Client: Which surface does this nanobody cover on its target, an HPt domain-containing protein from Alphaproteobacteria?

Target: MSTGPGSGGGAVDFDHLETYCAGDMQVVTDVLVVFREQAQAWAERLADPGEGGPSEGWRDLAHTIKGAARGIGALALGEAADRAEHGAPSDLAAVRAELDAAVAEVEGYLTRIGGG

Starting nanobody: QVQLVETGGGLVQAGGSLRLSCAASGSISGILRMGWFRQAPGKEREFVATIEWLLGTTYYADSVKGRFTISRDNGKNMVYLQMHSLKPEDTAIYYCAARSVDFADGLTLTDYWGQGTQVTVSS

Backbone model:
């Protein structure tokens, strides 16, 4: 049993988003479904580690991912995106890894609240 | 910024049918849901129907259940309201509405409205 804030699944603190939405679970669900859809597009724009360079405009992309991550409570993703925004293209690999982790947590959460 | 444009309003006899369309443009990637509201002369705007944009779940006001159907065309960013068994009480300006999230500003939720389309049901 978790007794600490943000310890439930690691990558996303869903209590943060639920509080922001004043407990309106329809809004929470809508936001997370849109996040998941946009995350697929973001992943395509991020360069695959070990392949060619990232798409043009990667700093703006990092900025957008940072805002989304902080909004839904994905702190590690937010930190990776912040580093990339102020760093170099080599920082995008960490953004991609944290994005994948956040998406996996979101998918699990959506299954849990919709399947129960 | 999201822009919403309604079409399809008009004059129809009681018992008739009409289909309203709403085209969304602009910053549409963050749309969470779209829907329809209506306002009769001298009355407050009232909820008619909404659809969750990606999941497709629909919700209706009791006064239109079984008569109206909301649907979407994901490929064209269009929402439709199919109206059957129209009554004079359905006479109103019908407004398309959208709720959107902007992730670049953190997590900002904004409601957008079209300019409305007149539906008149004659007896």
């Amino acid at each position: 049993m978790s007794t600490g804030p943000g310890s439930g699944g690691g990558a996303v603190d869903f209590d943060h988003l639920e509080t922001y939405c004043a407990g309106d679970m329809q809004v929470v669900t809508d936001v997370l479904v849109v996040f998941r859809e946009q995350a697929q597009a973001w992943a395509e724009r991020l360069a695959d580690p070990g392949e060619g360079g990232p798409s043009e405009g990667w700093r703006d992309l990092a900025h957008t991912i940072k805002g989304a991550a902080r909004g839904i409570g994905a702190l590690a993703l937010g930190e990776a995106a912040d580093r990339a925004e102020h760093g170099a293209p080599s920082d995008l690999a960490a953004v991609r890894a944290e994005l994948d982790a956040a998406v996996a947590e979101v998918e699990g959460y959506l299954t849990r609240i919709g399947g129960g | 910024q999201v822009q919403l444009v309604e079409t399809g309003g008009g004059l129809v006899q009681a018992g008739g049918s009409l289909r309203l369309s709403c085209a969304a443009s602009g910053s549409i990637s963050g749309i969470l849901r779209m829907g329809w509201f209506r306002q009769a002369p001298g009355k407050e705007r009232e909820f008619v129907a909404t659809i969750e944009w990606l999941l497709g779940t629909t919700y209706y006001a009791d006064s239109v259940k079984g008569r109206f159907t909301i649907s979407r065309d994901n490929g064209k960013n269009m929402v439709y309201l199919q109206m059957h068994s129209l009554k004079p009480e359905d006479t109103a300006i019908y407004y398309c509405a959208a709720r959107s999230v902007d992730f670049a500003d953190g997590l900002t939720l904004t409601d957008y409205w079209g300019q409305g389309t007149q539906v008149t049901v004659s007896s």

Consultant: A mostly helical face, with a hydrophobic patch around Val31, Val34, Phe35 and Ala68, bordered by Tyr20 and the acidic Asp30 and Glu37. Numbering runs sequentially along each chain, not by an antibody scheme. All structures and binding effects here are computed, not measured.

Client: What do the nanobody swaps p.Phe103Tyr and p.Leu107Lys do?

Consultant: The design ranks far worse than the start. In CDR3, Phe103 occupies the hydrophobic patch and Leu107 lies against target Tyr20 and Gly71. The variant cannot be placed reliably, perhaps because a hydroxyl or a charge is costly to bury.

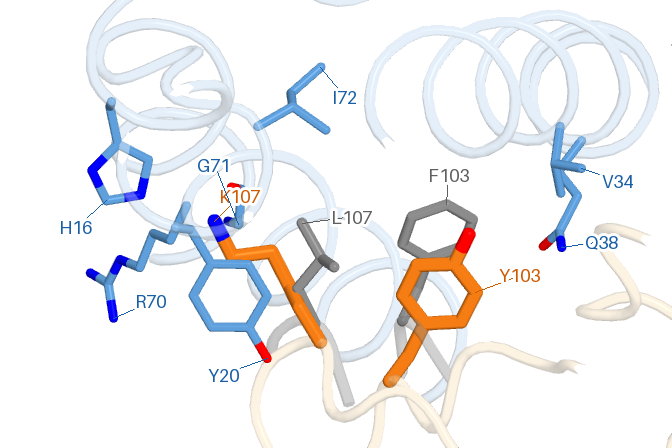
p.Phe103Tyr and p.Leu107Lys overlaid on the earlier pose near target Tyr20, Val34 and Gln38, with old side chains gray, new ones orange and target residues blue. Dashes in these pictures mark polar contacts in a single prediction; the description keeps to bonds found in a majority of the models.

Client: And p.Leu54Ser with p.Leu55Pro?

Consultant: The ranking is about level, so the start stays the current lead. Both CDR2 leucines touch target Val33. Pro55 loses that contact, while Ser54 trades packing for a hydrogen bond to target Glu37, which may compensate.

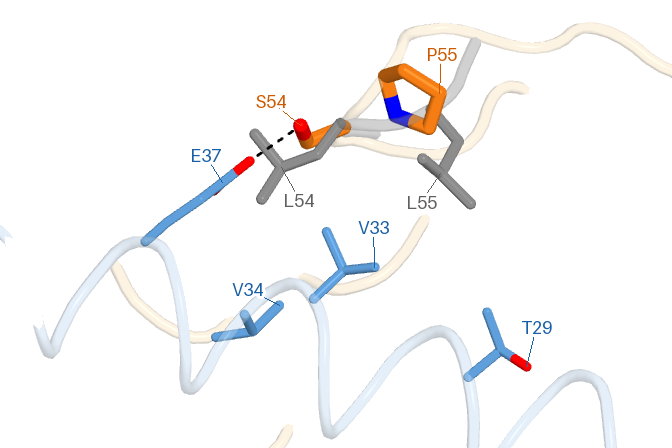
p.Leu54Ser and p.Leu55Pro beside target Val33, Val34 and Glu37.

Client: What about p.Leu54Phe with p.Leu107Phe?

Consultant: Little change is expected. Phe54 keeps leucine's partners, target Val33, Val34 and Glu37. Phe107 also reaches target Leu17 and Val31, so the rings seem to fit without adding an advantage.

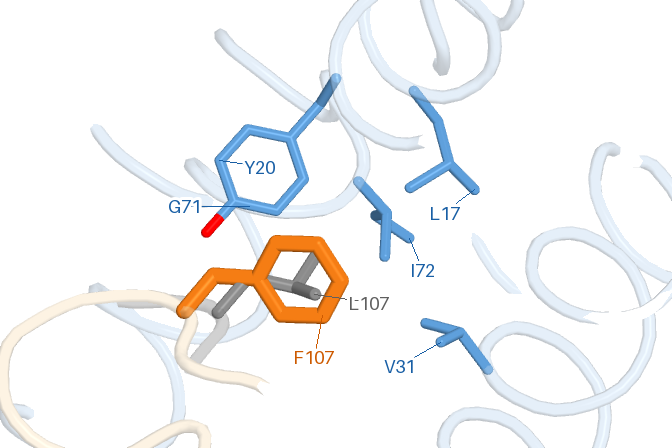
p.Leu107Phe among target Leu17, Tyr20, Val31 and Gly71.

Client: And p.Thr108Ser?

Consultant: It ranks about the same. Either CDR3 side chain only grazes target Tyr20, so the missing methyl probably matters little.

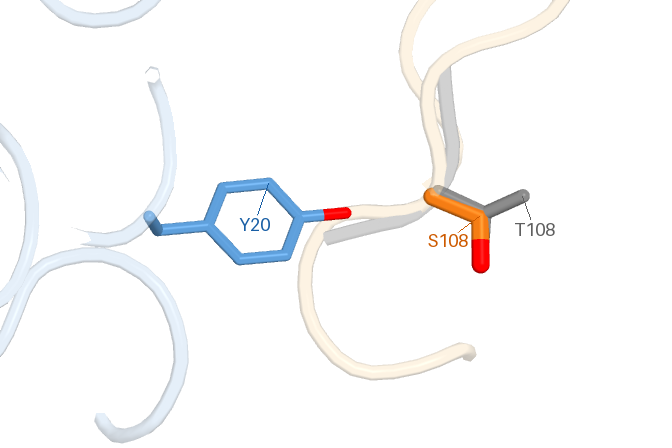
p.Thr108Ser near target Tyr20.

Client: How do p.Gly30His and p.Leu54Val fare?

Consultant: The modelled interface improves, making this the current lead. In CDR1, His30 rests against target Val34 and Gln38, which glycine hardly reaches. Val54 stays on target Val33 and Glu37. Filling space at position 30 is a plausible cause, but the swaps are not separated.

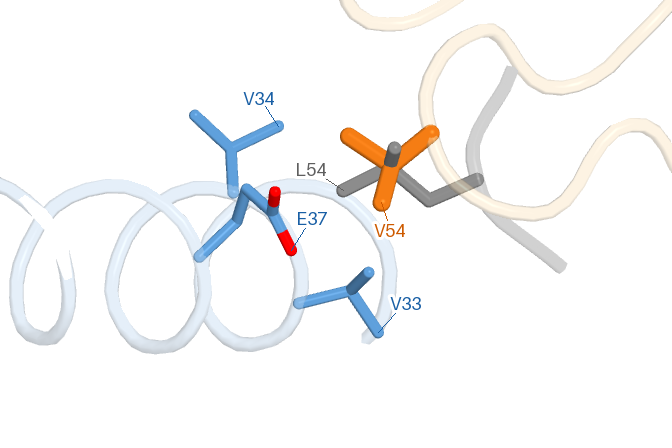
p.Leu54Val beside target Val33, Val34 and Glu37.

Client: What of p.Arg33Lys with p.Leu107Arg?

Consultant: They are expected to hurt badly. Arg33 in CDR1 forms a salt bridge with target Asp30, and Leu107 has largely nonpolar neighbors. No dependable binding arrangement emerges for the variant. Lysine's different reach or the charge at 107 could be responsible.

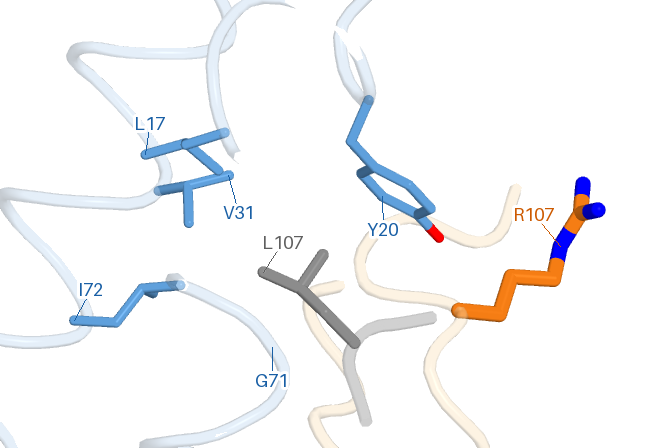
p.Leu107Arg near target Tyr20, Val31 and Gly71.

Client: And p.Asp105Glu?

Consultant: The ranking holds steady. Asp105 in CDR3 has no lasting partner, and the longer glutamate hydrogen-bonds to target His63. Competition from water may leave that bond worth little.

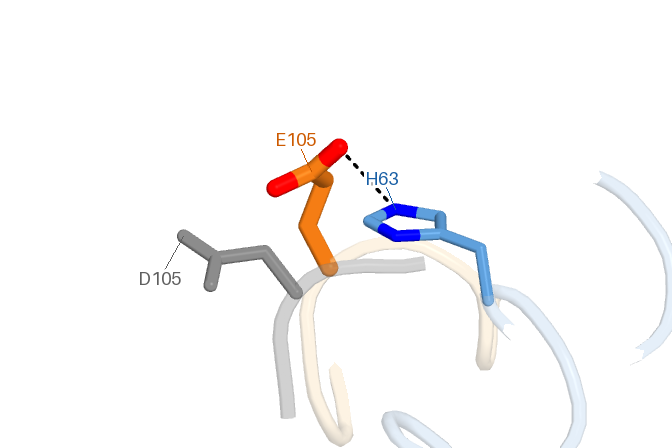
p.Asp105Glu beside target His63.

Client: What happens with p.Arg33Tyr and p.Leu107Phe?

Consultant: This is expected to be a much weaker binder. Tyr33 loses the salt bridge and only brushes target Asp30. Phe107 keeps leucine's contacts and appears in an earlier neutral design, so suspicion falls on losing the arginine.

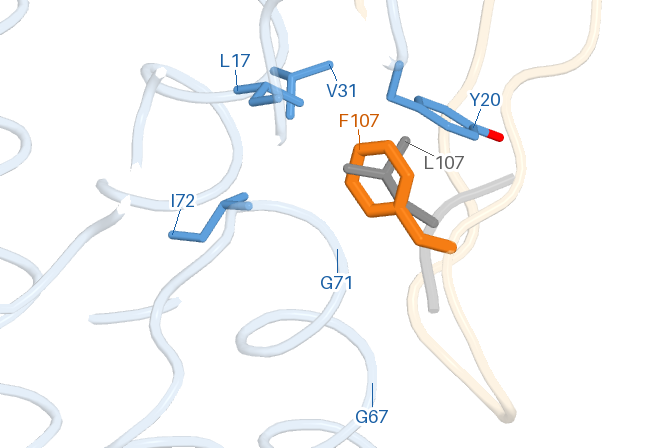
p.Leu107Phe among target Leu17, Tyr20, Val31 and Ile72.

Client: And p.Phe103Ile with p.Gly106Tyr?

Consultant: The modelled interface deteriorates sharply. Ile103 loses the ring's contacts with target Val34 and Phe35. Tyr106 gains hydrogen bonds to target Tyr20 and Arg70, but binder Leu32, Arg33 and Leu55 all shed contacts. Either swap might be unseating the nanobody.

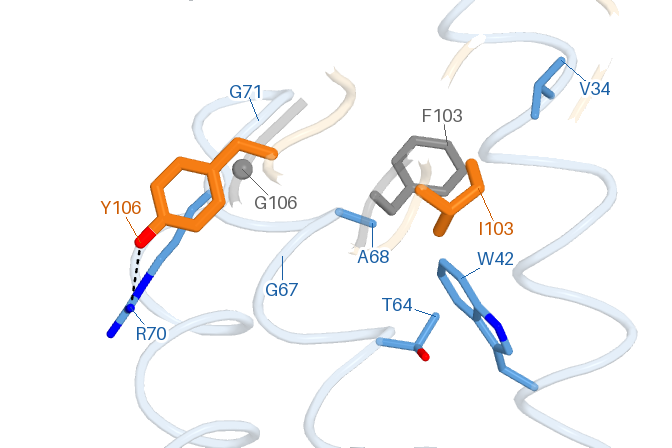
p.Phe103Ile and p.Gly106Tyr near target Val34, Trp42, Ala68 and Arg70.

Client: How about p.Tyr59Asn with p.Leu109Ile?

Consultant: The design ranks better and becomes the current lead. By now Tyr59 in CDR2 has no steady target contact, nor does Asn59, and either residue at 109 in CDR3 touches target Tyr20. The contacts do not explain the gain.

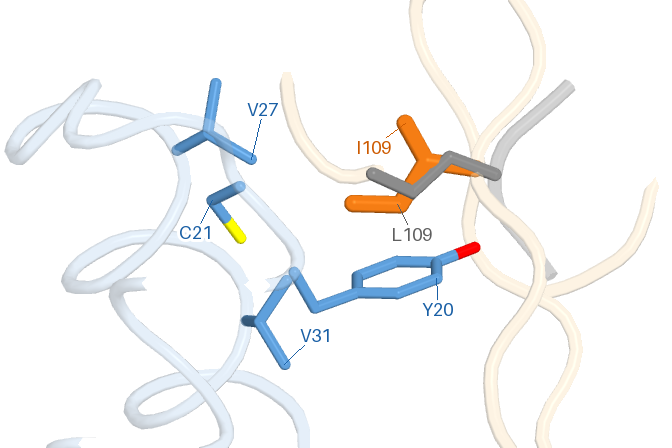
p.Leu109Ile near target Tyr20, Cys21 and Val27.

Client: What does the reversal, p.Ile109Leu, do?

Consultant: It ranks about equally, and Ile109 stays. Both isomers lean on target Tyr20. That points to Asn59 as the likelier source of the preceding gain.

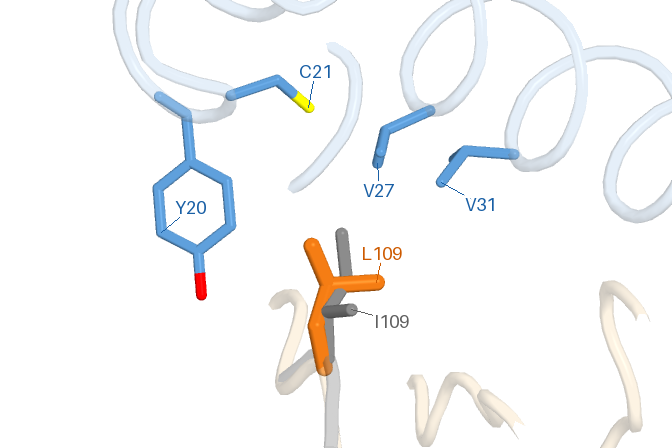
p.Ile109Leu near target Tyr20, Cys21 and Val27.

Client: And p.Leu55Val with p.Thr108Met?

Consultant: They are expected to hurt. The shorter Val55 nearly loses target Val33, while Met108 still only skims target Tyr20. Lost packing is an uncertain explanation, since the Pro55 design gives up that contact without falling behind.

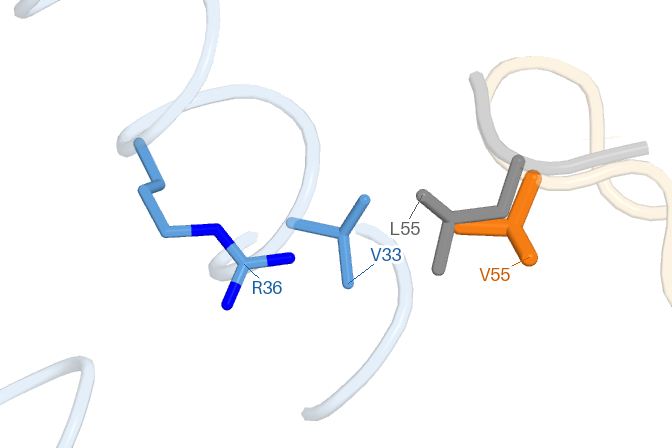
p.Leu55Val near target Val33 and Arg36.

Client: What about p.Val54Trp with p.Thr108Leu?

Consultant: That ranks far worse. Trp54 keeps target Val33 and Glu37 but loses Val34, and Leu108 hardly meets target Tyr20. Tryptophan may be too large where phenylalanine fits, or a bigger hydrophobic residue at 108 may disturb the loop.

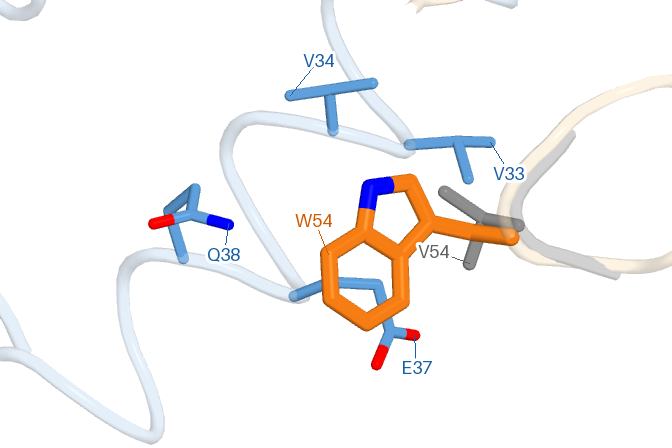
p.Val54Trp beside target Val33, Val34 and Glu37.

Client: And p.Glu52Arg?

Consultant: It is expected to help, and this becomes the current lead. Glu52 in CDR2 puts a negative charge near target Asp30. Arginine turns that likely repulsion into a salt bridge and hydrogen-bonds to the backbone of target Gly115. Binder Leu55 also picks up target Gly116.

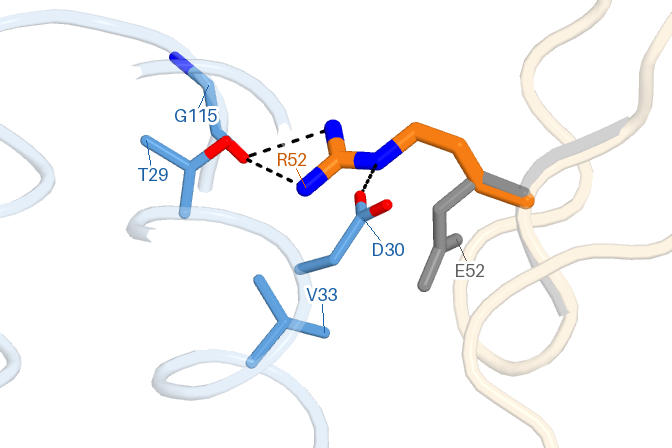
p.Glu52Arg near target Asp30 and Gly115.

Client: How do p.Ile31Met and p.Leu32Val fare?

Consultant: The design is expected to be a weaker binder. Met31 gives up a faint contact with target Val34, and the shorter Val32 no longer reaches target Val31. Binder His30 also loses its packing, suggesting that CDR1 sits less snugly.

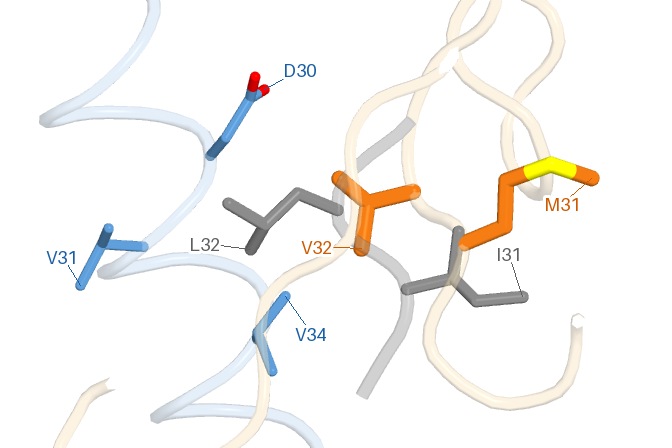
p.Ile31Met and p.Leu32Val near target Asp30, Val31 and Val34.

Client: And p.Leu107Ile?

Consultant: The modelled interface is about as good. Isoleucine keeps the backbone hydrogen bond to target Tyr20 and the packing against Tyr20 and Gly71, adding Ile72. Nonpolar character seems to matter more than exact shape.

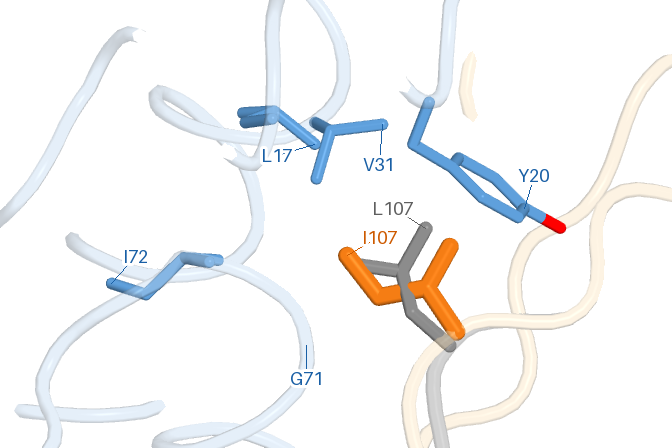
p.Leu107Ile among target Tyr20, Gly71 and Ile72.

Client: What of p.Phe103Trp?

Consultant: It makes no clear difference to the ranking. Tryptophan retains target Phe35 and Ala68 and exchanges Val34 for Val31, so the patch apparently accepts a larger ring.

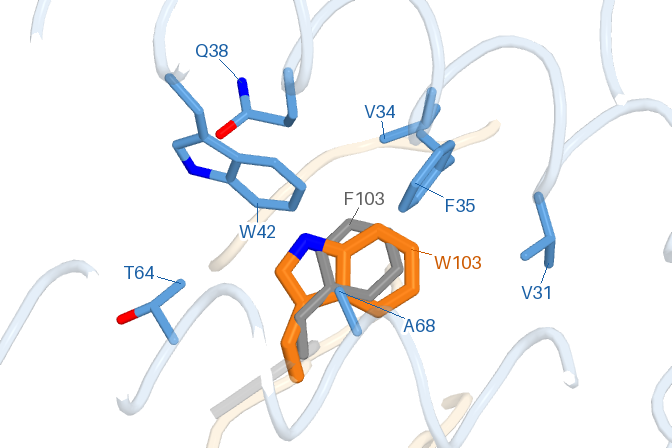
p.Phe103Trp among target Val31, Val34, Phe35 and Ala68.

Client: And p.Leu32Asn with p.Arg33Asn?

Consultant: The modelled interface deteriorates greatly. Asn32 keeps only target Val34, and Asn33 loses both the Asp30 salt bridge and the hydrogen bond to target Gln26. Binder Arg99 pairs with Asp30 instead, apparently without making up the loss.

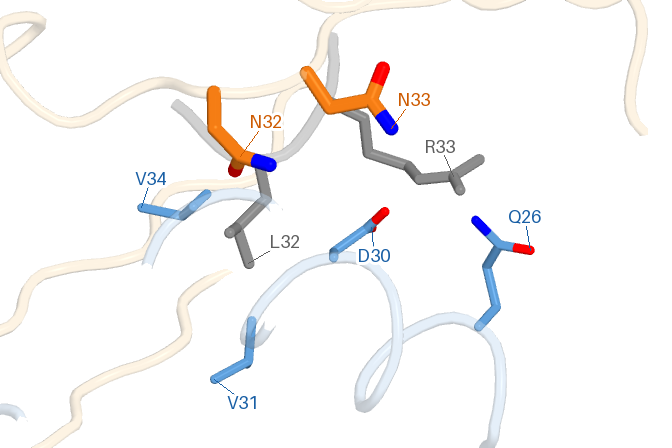
p.Leu32Asn and p.Arg33Asn near target Gln26, Asp30, Val31 and Val34.

Client: What does p.Arg33Phe do?

Consultant: It is expected to hurt severely. The uncharged ring replaces neither bond, to target Asp30 or Gln26, and finds no stable partner. Binder Leu32 and Val54 also lose target Val34. As a lone swap, this is the clearest evidence for keeping Arg33.

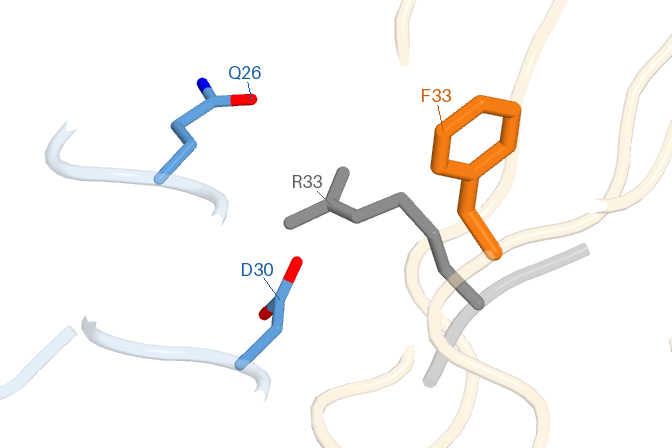
p.Arg33Phe near target Gln26 and Asp30.

Client: Which design is best overall?

Consultant: The one carrying p.Gly30His, p.Glu52Arg, p.Leu54Val, p.Tyr59Asn and p.Leu109Ile. It ranks far better than the start, with a confidently predicted interface.

Final nanobody: QVQLVETGGGLVQAGGSLRLSCAASGSISHILRMGWFRQAPGKEREFVATIRWVLGTTNYADSVKGRFTISRDNGKNMVYLQMHSLKPEDTAIYYCAARSVDFADGLTITDYWGQGTQVTVSS

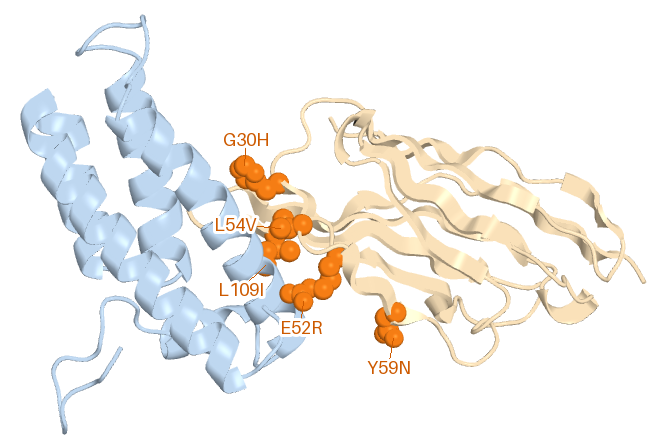
The whole final complex, target pale blue and binder pale orange, with side chains that differ from the start as orange spheres.

Client: So what does this target want from a binder?

Consultant: The predictions favor positive charge facing target Asp30, from binder Arg33 and Arg52. Over the hydrophobic patch they favor phenylalanine or tryptophan at 103, with Leu32 alongside. Against target Tyr20, they favor leucine, isoleucine or phenylalanine at 107 and leucine or isoleucine at 109. His30, Val54 and Asn59 are worth keeping, though their individual contributions are less certain.

The predictions argue against replacing Arg33 or leaving an acid at 52. On evidence from paired swaps only, they also discourage positive charge at 107, smaller residues at 32, tyrosine or isoleucine at 103, tryptophan at 54 and larger hydrophobic residues at 108.